The target is N-acetyltransferase GCN5 from the Terrabacteria group, possibly a single domain of it.

Target sequence: MTEIRPMQRTDLAAACDVLGLAFADNPNALAVTRGDRARAARLMRAGARLGKLGRAAATVLVAERAGQVVGVLNAAPWPRCQFSAAEQLRLAPRMIVLLGTRLPRAVTAPRVMAGHDPRQPHWHIGPIGVRPDQQGQGIGRRLLTAFLAKVDAERMPAFLETDVARNVLLYQSFGFETIARARIHDVDNHFMWRAGQADSRFSRPTASASSRRWRSSSG

Starting nanobody (VHH), numbered sequentially along the chain: DVQLVESGGGLVQPGGSLRLSCAASGFISSINFLGWFRQAPGKEREFIGAIESDDGTRYYAISERGRFTISRDNSKNTLYLQMNSLRPEDTAVYYCAARLRDRGGYYPANARFYWGQGTLVTVSS

A model of the two together, with the target as the first chain:
């Protein structure tokens, strides 16, 4: 029996561990760590703990099975999906220590990704991760189902990035469409948009200068 | 079409309990999501929780805090919301909503919610 629920304070360590495990083989994380899987896991766990899951702006869901956290979805509303200047200053010393000689490679991806964040109201989803030993059982789909029910009640659009080709298909099944692509350290990234309810007047965001224009889906 | 009728709302004192019901009728065989939402005056509609009809996966939203329990009677196609330890801030119109399965995908961007009329819950001393 799977249950999707809000993250509680006591879940934080477990949720960060799930994200570290889930992203140990993540293409962007491996590109930053030059293939060091253990360091990719530590990078993602630390980033989740330091900035993503603990933010006041964050909405965090967990998937629980048999008393264990097995999946995590993080999201934040625009413009608070971007770190404020105060948050960036607070996190900078820890990021320098964490990244060390990998700092130059690590700066590129966040800058490109921030440049693709649409400048209009939306929910920004990410990271989403499921423990490797629990993958392939629809846990990611159920996390999205729960979060997008909230998004749709608010009639809001949603936005995410992914560097995993299999996940593009999952997100398309929820109505996301690729609106831009960028290659960062030889990793293809898709930037995907999900329009709000039928009466929404939100325009499909224009691709950034580093991206190709993409044909909108008929809908 | 799907029709949803909520019942069980009313006036209750703080600390009290209520059980809301949502009876689903019409073209119900295609429902794959059946859940509760609420809207307090001046606020956005808020997702409370849901049950998936296929495998019974339970969904709970951030505002729930363990005081609310969702259950379903499959034989009657009725969804329940048990609300305990009610507080004045739980005052809202509570809505039942359904989504239908889409053959081409799970939740296309424009997948329509079917909404009930709502039932008012007032928590007041």
């Amino acid at each position: 029996m799977t249950e999707i629920r809000p993250m509680q304070r006591t879940d934080l360590a477990a949720a960060c561990d799930v994200l570290g495990l889930a992203f140990a083989d993540n293409p962007n994380a491996l590109a930053v760590t030059r293939g060091d899987r253990a360091r990719a896991a530590r990078l993602m766990r630390a980033g989740a703990r330091l900035g993503k899951l603990g933010r006041a702006a964050a909405t965090v869901l967990v998937a629980e099975r048999a008393g264990q956290v097995v999946g995590v979805l993080n999201a934040a509303p625009w413009p608070r999906c971007q770190f404020s200047a105060a948050e960036q200053l607070r996190l900078a010393p820890r990021m320098i220590v964490l990244l060390g000689t990998r700092l130059p490679r690590a700066v590129t991806a966040p800058r490109v990704m921030a440049g693709h964040d649409p400048r209009q109201p939306h929910w920004h989803i990410g990271p989403i991760g499921v423990r490797p030993d629990q993958q392939g059982q629809g846990i990611g789909r159920r996390l999205l189902t729960a979060f997008l029910a909230k998004v749709d009640a608010e009639r809001m659009p949603a936005f995410l990035e992914t560097d995993v080709a299999r996940n593009v298909l999952l997100y398309q099944s929820f109505g996301f469409e690729t609106i831009a692509r960028a290659r960062i350290h030889d990793v293809d990234n898709h930037f995907m948009w999900r329009a709000g309810q039928a009466d929404s007047r939100f325009s499909r965001p224009t691709a950034s200068a580093s991206s190709r224009r993409w044909r909108s889906s008929s809908g | 079409d799907v029709q949803l009728v909520e019942s069980g709302g009313g006036l209750v004192q703080p600390g009290g309990s209520l059980r809301l019901s949502c009876a689903a009728s019409g073209f119900i065989s295609s429902i794959n999501f059946l859940g509760w939402f609420r809207q307090a005056p001046g606020k956005e509609r808020e997702f409370i929780g849901a049950i998936e009809s296929d495998d019974g996966t339970r969904y709970y939203a951030i505002s729930e805090r363990g005081r609310f329990t969702i259950s379903r009677d499959n034989s009657k196609n009725t969804l329940y919301l048990q609300m305990n330890s009610l507080r004045p801030e739980d005052t809202a119109v509570y809505y039942c909503a359904a989504r239908l399965r889409d053959r081409g995908g799970y939740y296309p961007a424009n997948a329509r919610f079917y909404w009930g009329q709502g039932t008012l819950v007032t928590v007041s001393s």

All structures and outcomes here are computed, so better and worse reflect predicted interface scores rather than measured affinities.

## Mutant 1: Y107L

Changing Y to L at position 107, in the binder's CDR3, is computed to be highly unfavorable. Y107 rests against target F174, whereas the leucine mutant cannot be placed on the target with confidence. An aliphatic side chain may be a poor substitute for contact between two aromatic rings. The starting design remains the current lead.

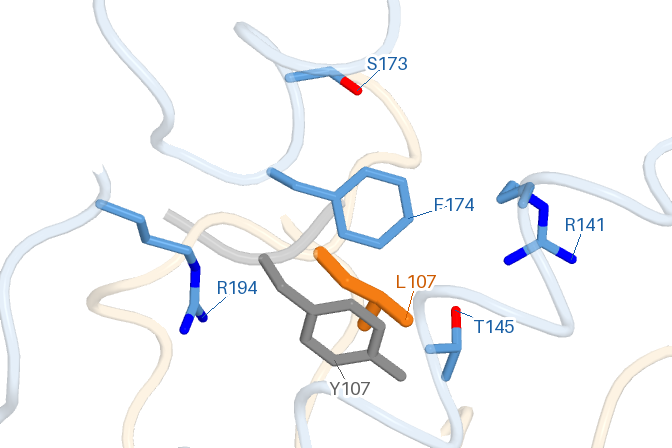
Y107L near target R141, T145, S173, F174 and R194, with the old side chain in gray, the new one in orange and target residues in blue. Each close-up shows one of several predicted models, with close polar atoms joined by dashes; only those that persist from model to model count as bonds in the text.

## Mutant 2: Y107S and N110Y

This mutant combines Y to S at position 107 with N to Y at position 110, and it comes out far behind in the prediction. Serine removes the ring that meets target F174, while N110 has no stable contact to lose. No reliable pose emerges. The first mutant casts suspicion on position 107, but the two effects cannot be separated, and neither mutation is kept.

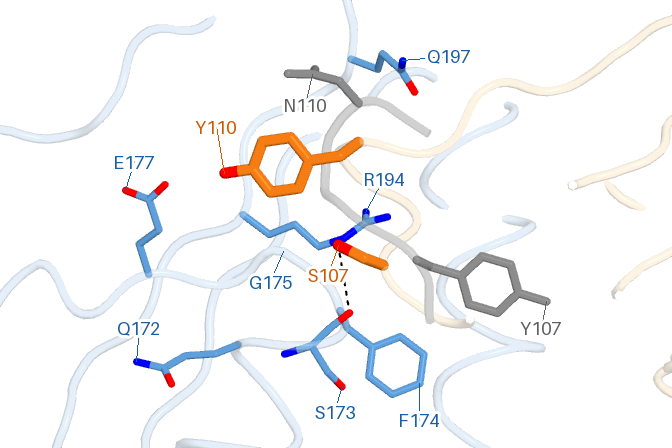
Y107S and N110Y with target Q172 to G175, E177, R194 and Q197.

## Mutant 3: P108G

With P to G at position 108 in CDR3, the nanobody is predicted to bind far worse. P108 only grazes target S173, F174 and G175, yet with glycine the binding pose becomes uncertain. Proline restricts the backbone and glycine frees it, so P108 may matter chiefly for loop shape. It stays.

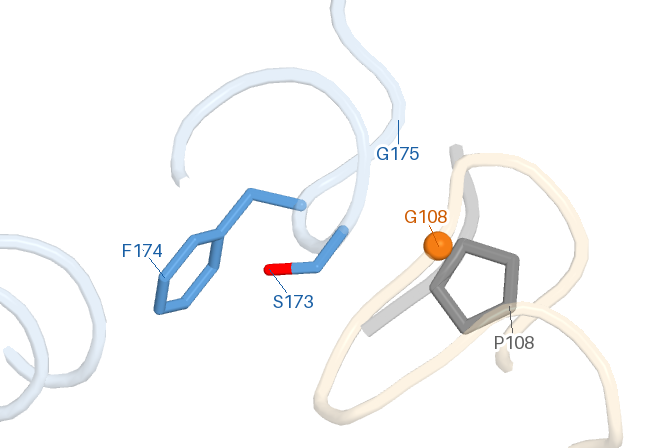
P108G beside target S173, F174 and G175.

## Mutant 4: G104A and A111S

Two CDR3 mutations, G to A at position 104 and A to S at position 111, together come out ahead in the prediction. A104 brushes target S173, where glycine has no lasting contact, and S111 gives up a faint contact with target Q197. These small changes do not explain the gain. Alanine might steady the loop, but neither mutation can be credited alone. This mutant becomes the current lead.

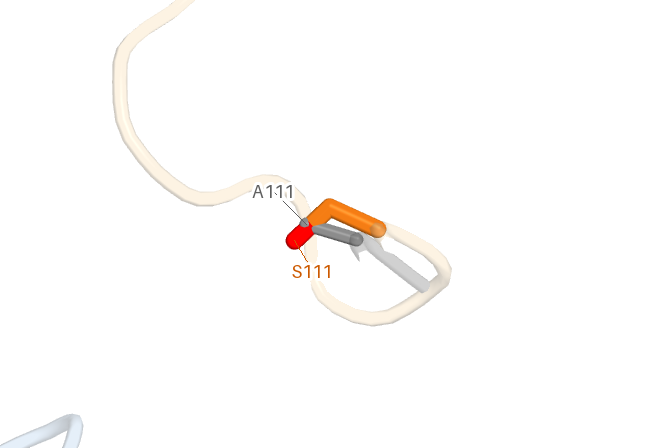
A111S, with no target residue close enough to be drawn.

## Mutant 5: R99N

Mutating R to N at position 99 in CDR3 gives a design far inferior by the score. In the current lead, R99 forms a salt bridge with target D152, although it also lies near the positive charge of target R194. Short, neutral asparagine cannot form that bridge, and the mutant has no dependable pose. The lost charge or reach may be responsible, and R99 is retained.

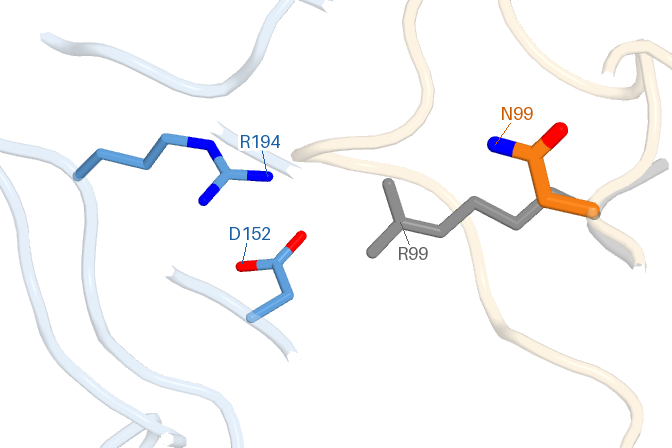
R99N laid onto the earlier design's pose, with target D152 and R194.

## Mutant 6: P108D

The change of P to D at position 108 is computed to be strongly unfavorable. Aspartate sits against target G175, replacing proline's light touches on target S173, F174, G175 and R194. Both glycine and aspartate fare badly here, which supports the idea that proline's backbone constraint is worth more than a closer contact. The current lead is unchanged.

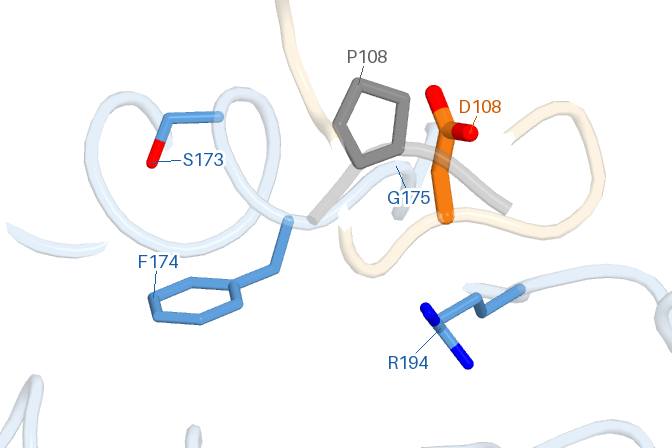
P108D with target S173, F174, G175 and R194.

## Mutant 7: Y106W

A mutant with Y to W at position 106 in CDR3 is predicted to bind worse. Y106 lies against target R141, S173 and F174. Tryptophan still meets R141 and F174, and its backbone forms a hydrogen bond with that of S173. These contacts do not account for the decline, though the larger ring may be harder to accommodate. The mutation is dropped.

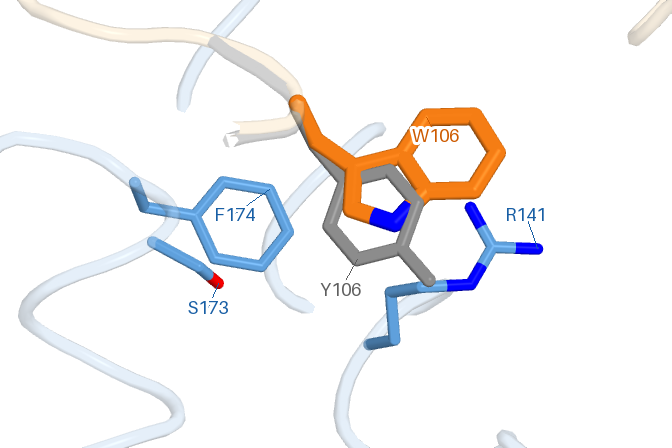
Y106W beside target R141, S173 and F174.

## Mutant 8: A109W

Going from A to W at position 109 in CDR3 puts the design far behind in the prediction. Alanine skims target F174, G175, R194, A195 and Q197. Tryptophan presses on target L148 and F174, and the binder shifts its pose. The bulky ring probably fits only by displacing the rest of the interface, so the current lead keeps A109.

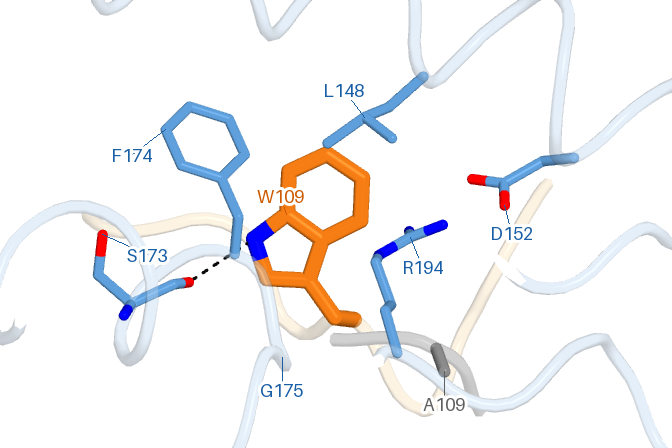
A109W with the old binder laid onto the new pose, showing target L148, D152, S173 to G175 and R194.

## Mutant 9: Y106R

Changing Y to R at position 106 is computed to be favorable. Of tyrosine's target partners R141, S173 and F174, arginine keeps only S173, and binder E52 also loses a salt bridge with target R141. The contacts therefore offer no clear reason for the gain. Taken with the tryptophan result, it may mean that a flexible, polar side chain suits this spot better than a large ring. R106 joins A104 and S111 in the current lead.

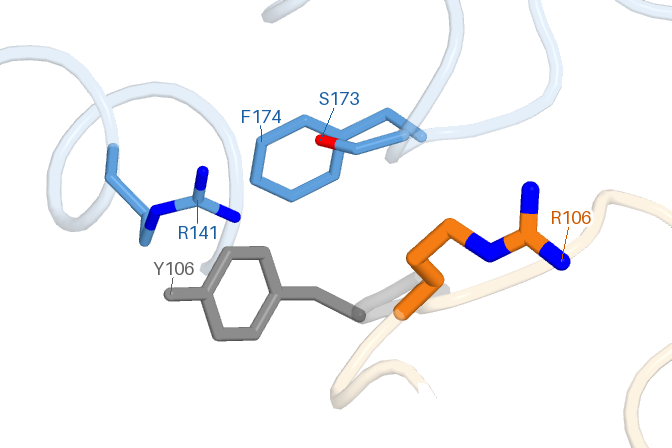
Y106R beside target R141, S173 and F174.

## Mutant 10: N32G

With N to G at position 32 in CDR1, the nanobody is predicted to bind better. Neither residue makes a consistent target contact, but the interface changes elsewhere. Binder F37 and F113 now pack against target A149, and binder R101 approaches the like charge of target R142. Binder R106 loses its packing with target S173, while binder R99 leaves both its salt bridge with target D152 and its closeness to target R194.

Glycine may act indirectly, letting the aromatic residues settle onto the target helix. The result also suggests that the R99 bridge is dispensable, so its loss may not be the whole explanation for R99N. This mutant is now the current lead.

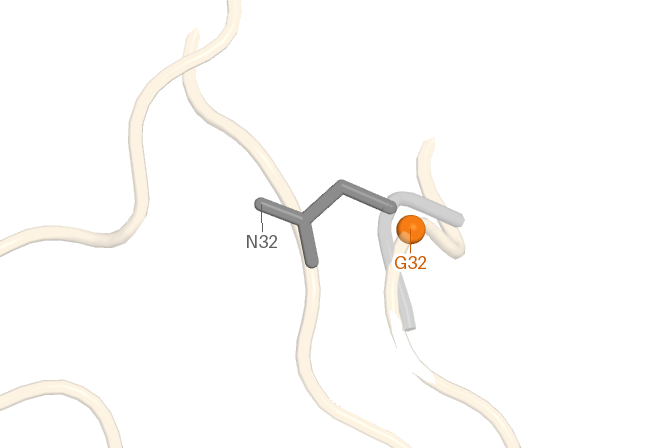
N32G, with no target residue near enough to be shown.

## Mutant 11: E52N

The mutation of E to N at position 52 in CDR2 is far inferior by the score. E52 lies along the helical target residue R142 and forms a salt bridge with it. With asparagine, the prediction finds no trustworthy pose. Losing both negative charge and length probably removes an anchor, and the mutation is discarded.

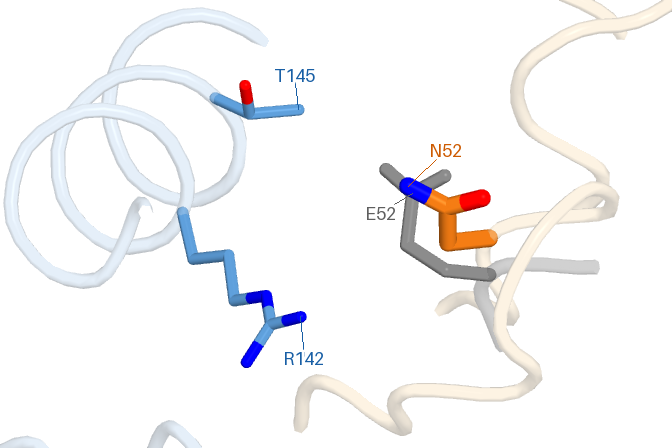
E52N with target R142 and T145.

## Mutant 12: Y59N

Changing Y to N at position 59 in CDR2 yields a mutant predicted to bind much worse. Y59 spans I4 on a target strand and R142, T145 and A146 on a target helix. The mutant's placement is uncertain, plausibly because a small polar amide cannot cover the surface that the ring does. Y59 stays.

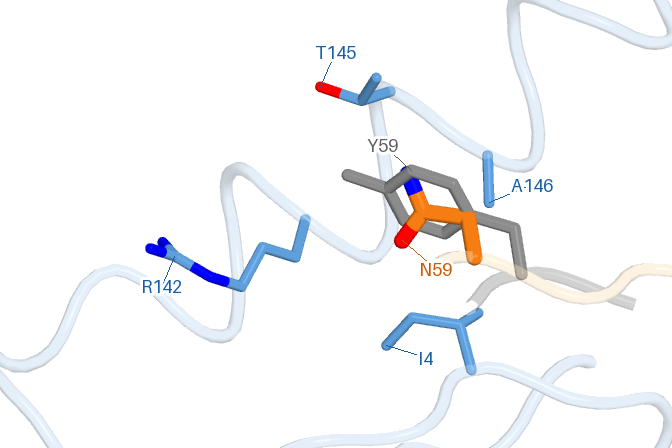
Y59N among target I4, R142, T145 and A146.

## Mutant 13: E52D and G56D

Pairing E to D at position 52 with G to D at position 56, both in CDR2, comes out behind in the prediction. D52 keeps the salt bridge with target R142 but loses glutamate's packing there. D56 leans on target M1, where glycine only brushes M1 and T2. The pose shifts: binder D54 loses its bridge to R142, and binder R101 moves away from that arginine. Binder R99 regains its bridge to target D152, and binder W115 meets target F202.

Keeping the charge may explain why the setback is smaller than with E52N, although either mutation could cause it. Neither is carried forward.

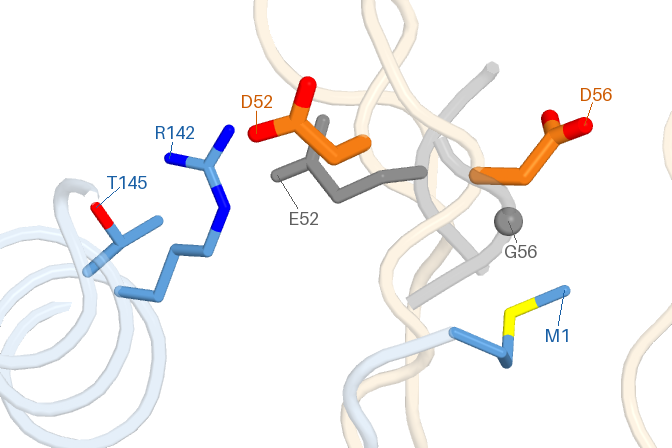
E52D and G56D with target M1, R142 and T145.

## Mutant 14: A109P

A mutant with A to P at position 109 comes out about level with the current lead in the prediction. Proline rests on target S173, replacing alanine's glancing contacts with target Q172 to G175 and Q197. Compared with tryptophan, a compact residue seems easy to accommodate here. With no gain, A109 remains.

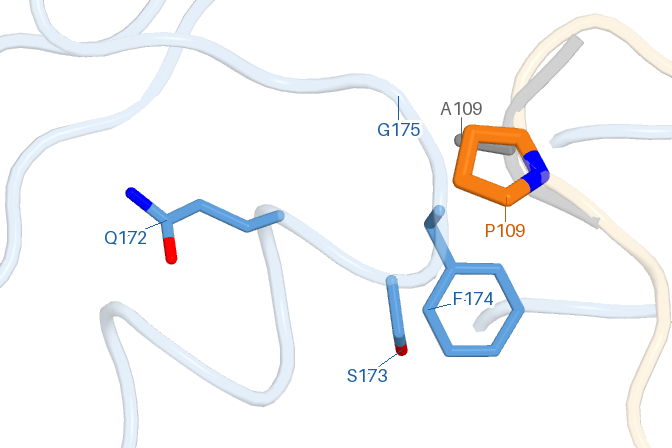
A109P beside target Q172, S173, F174 and G175.

## Mutant 15: R112M

Mutating R to M at position 112 in CDR3 is computed to be unfavorable. Arginine contacts S200 in a target loop, whereas methionine contacts target F202. Binder F113 gains a backbone hydrogen bond to target S203, and binder R99 comes near target R194 again. That repulsion or the lost S200 contact may outweigh the additions, but the cause is unclear. R112 is kept.

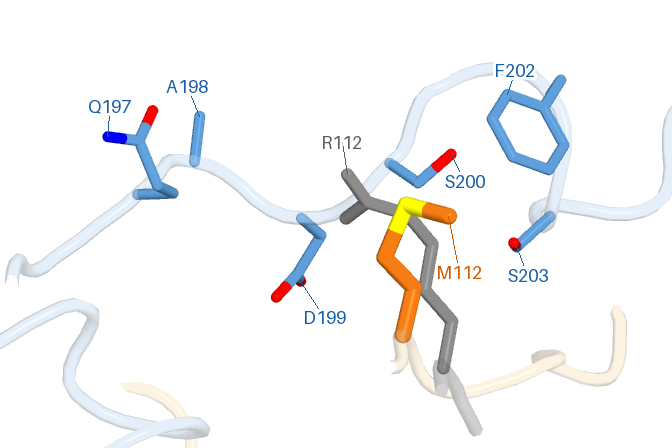
R112M with target Q197 to S200, F202 and S203.

## Mutant 16: F33I

With F to I at position 33 in CDR1, the design falls far behind in the prediction. F33 covers target T145 and A149, and the isoleucine mutant has no well-defined pose. Small helix residues leave a shallow surface that a flat ring probably covers better than a branched side chain, even a hydrophobic one. F33 is retained.

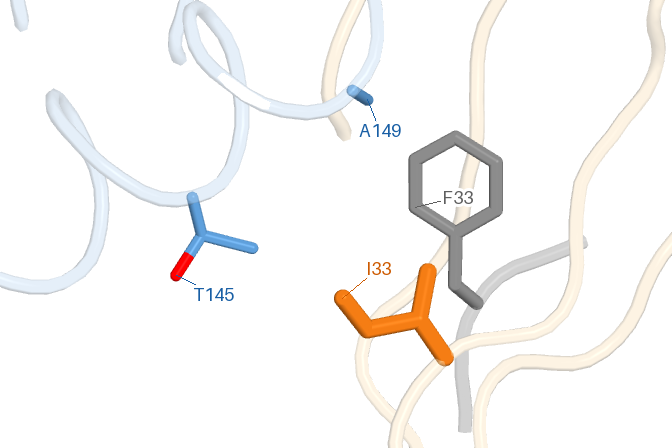
F33I beside target T145 and A149.

## The resulting design

The best design is mutant 10, which carries N32G, G104A, Y106R and A111S. It is predicted to bind far better than the starting nanobody, and its interface is modelled with confidence.

Final sequence: DVQLVESGGGLVQPGGSLRLSCAASGFISSIGFLGWFRQAPGKEREFIGAIESDDGTRYYAISERGRFTISRDNSKNTLYLQMNSLRPEDTAVYYCAARLRDRAGRYPANSRFYWGQGTLVTVSS

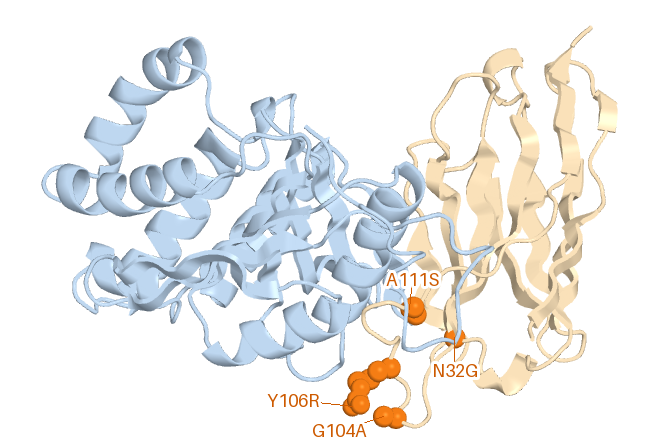
The whole final complex, with the target in pale blue, the binder in pale orange and side chains that differ from the start as orange spheres.

## What the predictions favor for this target

The predictions favor aromatic cover for the target helix running from R142 to A153. Binder F33 and Y59 have the clearest support, since a nonaromatic replacement at either is very costly. Binder F37, F47 and F113 pack along the same helix, and binder R58 and Y60 form backbone hydrogen bonds with the target strand at T2 and I4, although these five positions are untested.

Target R142 calls for negative charge, supplied by binder E52, D54 and D55. Glutamate fares best of the residues tried at position 52, probably because it offers both charge and packing.

In CDR3, the predictions favor keeping R99, Y107, P108 and R112, even though only R112 among them makes a firm contact in the final model. They prefer a compact residue at 109 and arginine over the tested aromatics at 106. G32 and the A104 and S111 pair are also favorable, perhaps through loop shape.

The changes to avoid are removing the rings at binder positions 33, 59 or 107, neutralizing 52, 99 or 112, replacing the proline at 108, and placing tryptophan at 106 or 109. A new contact alone is a poor guide, as several mutants gain one and are still predicted to bind worse.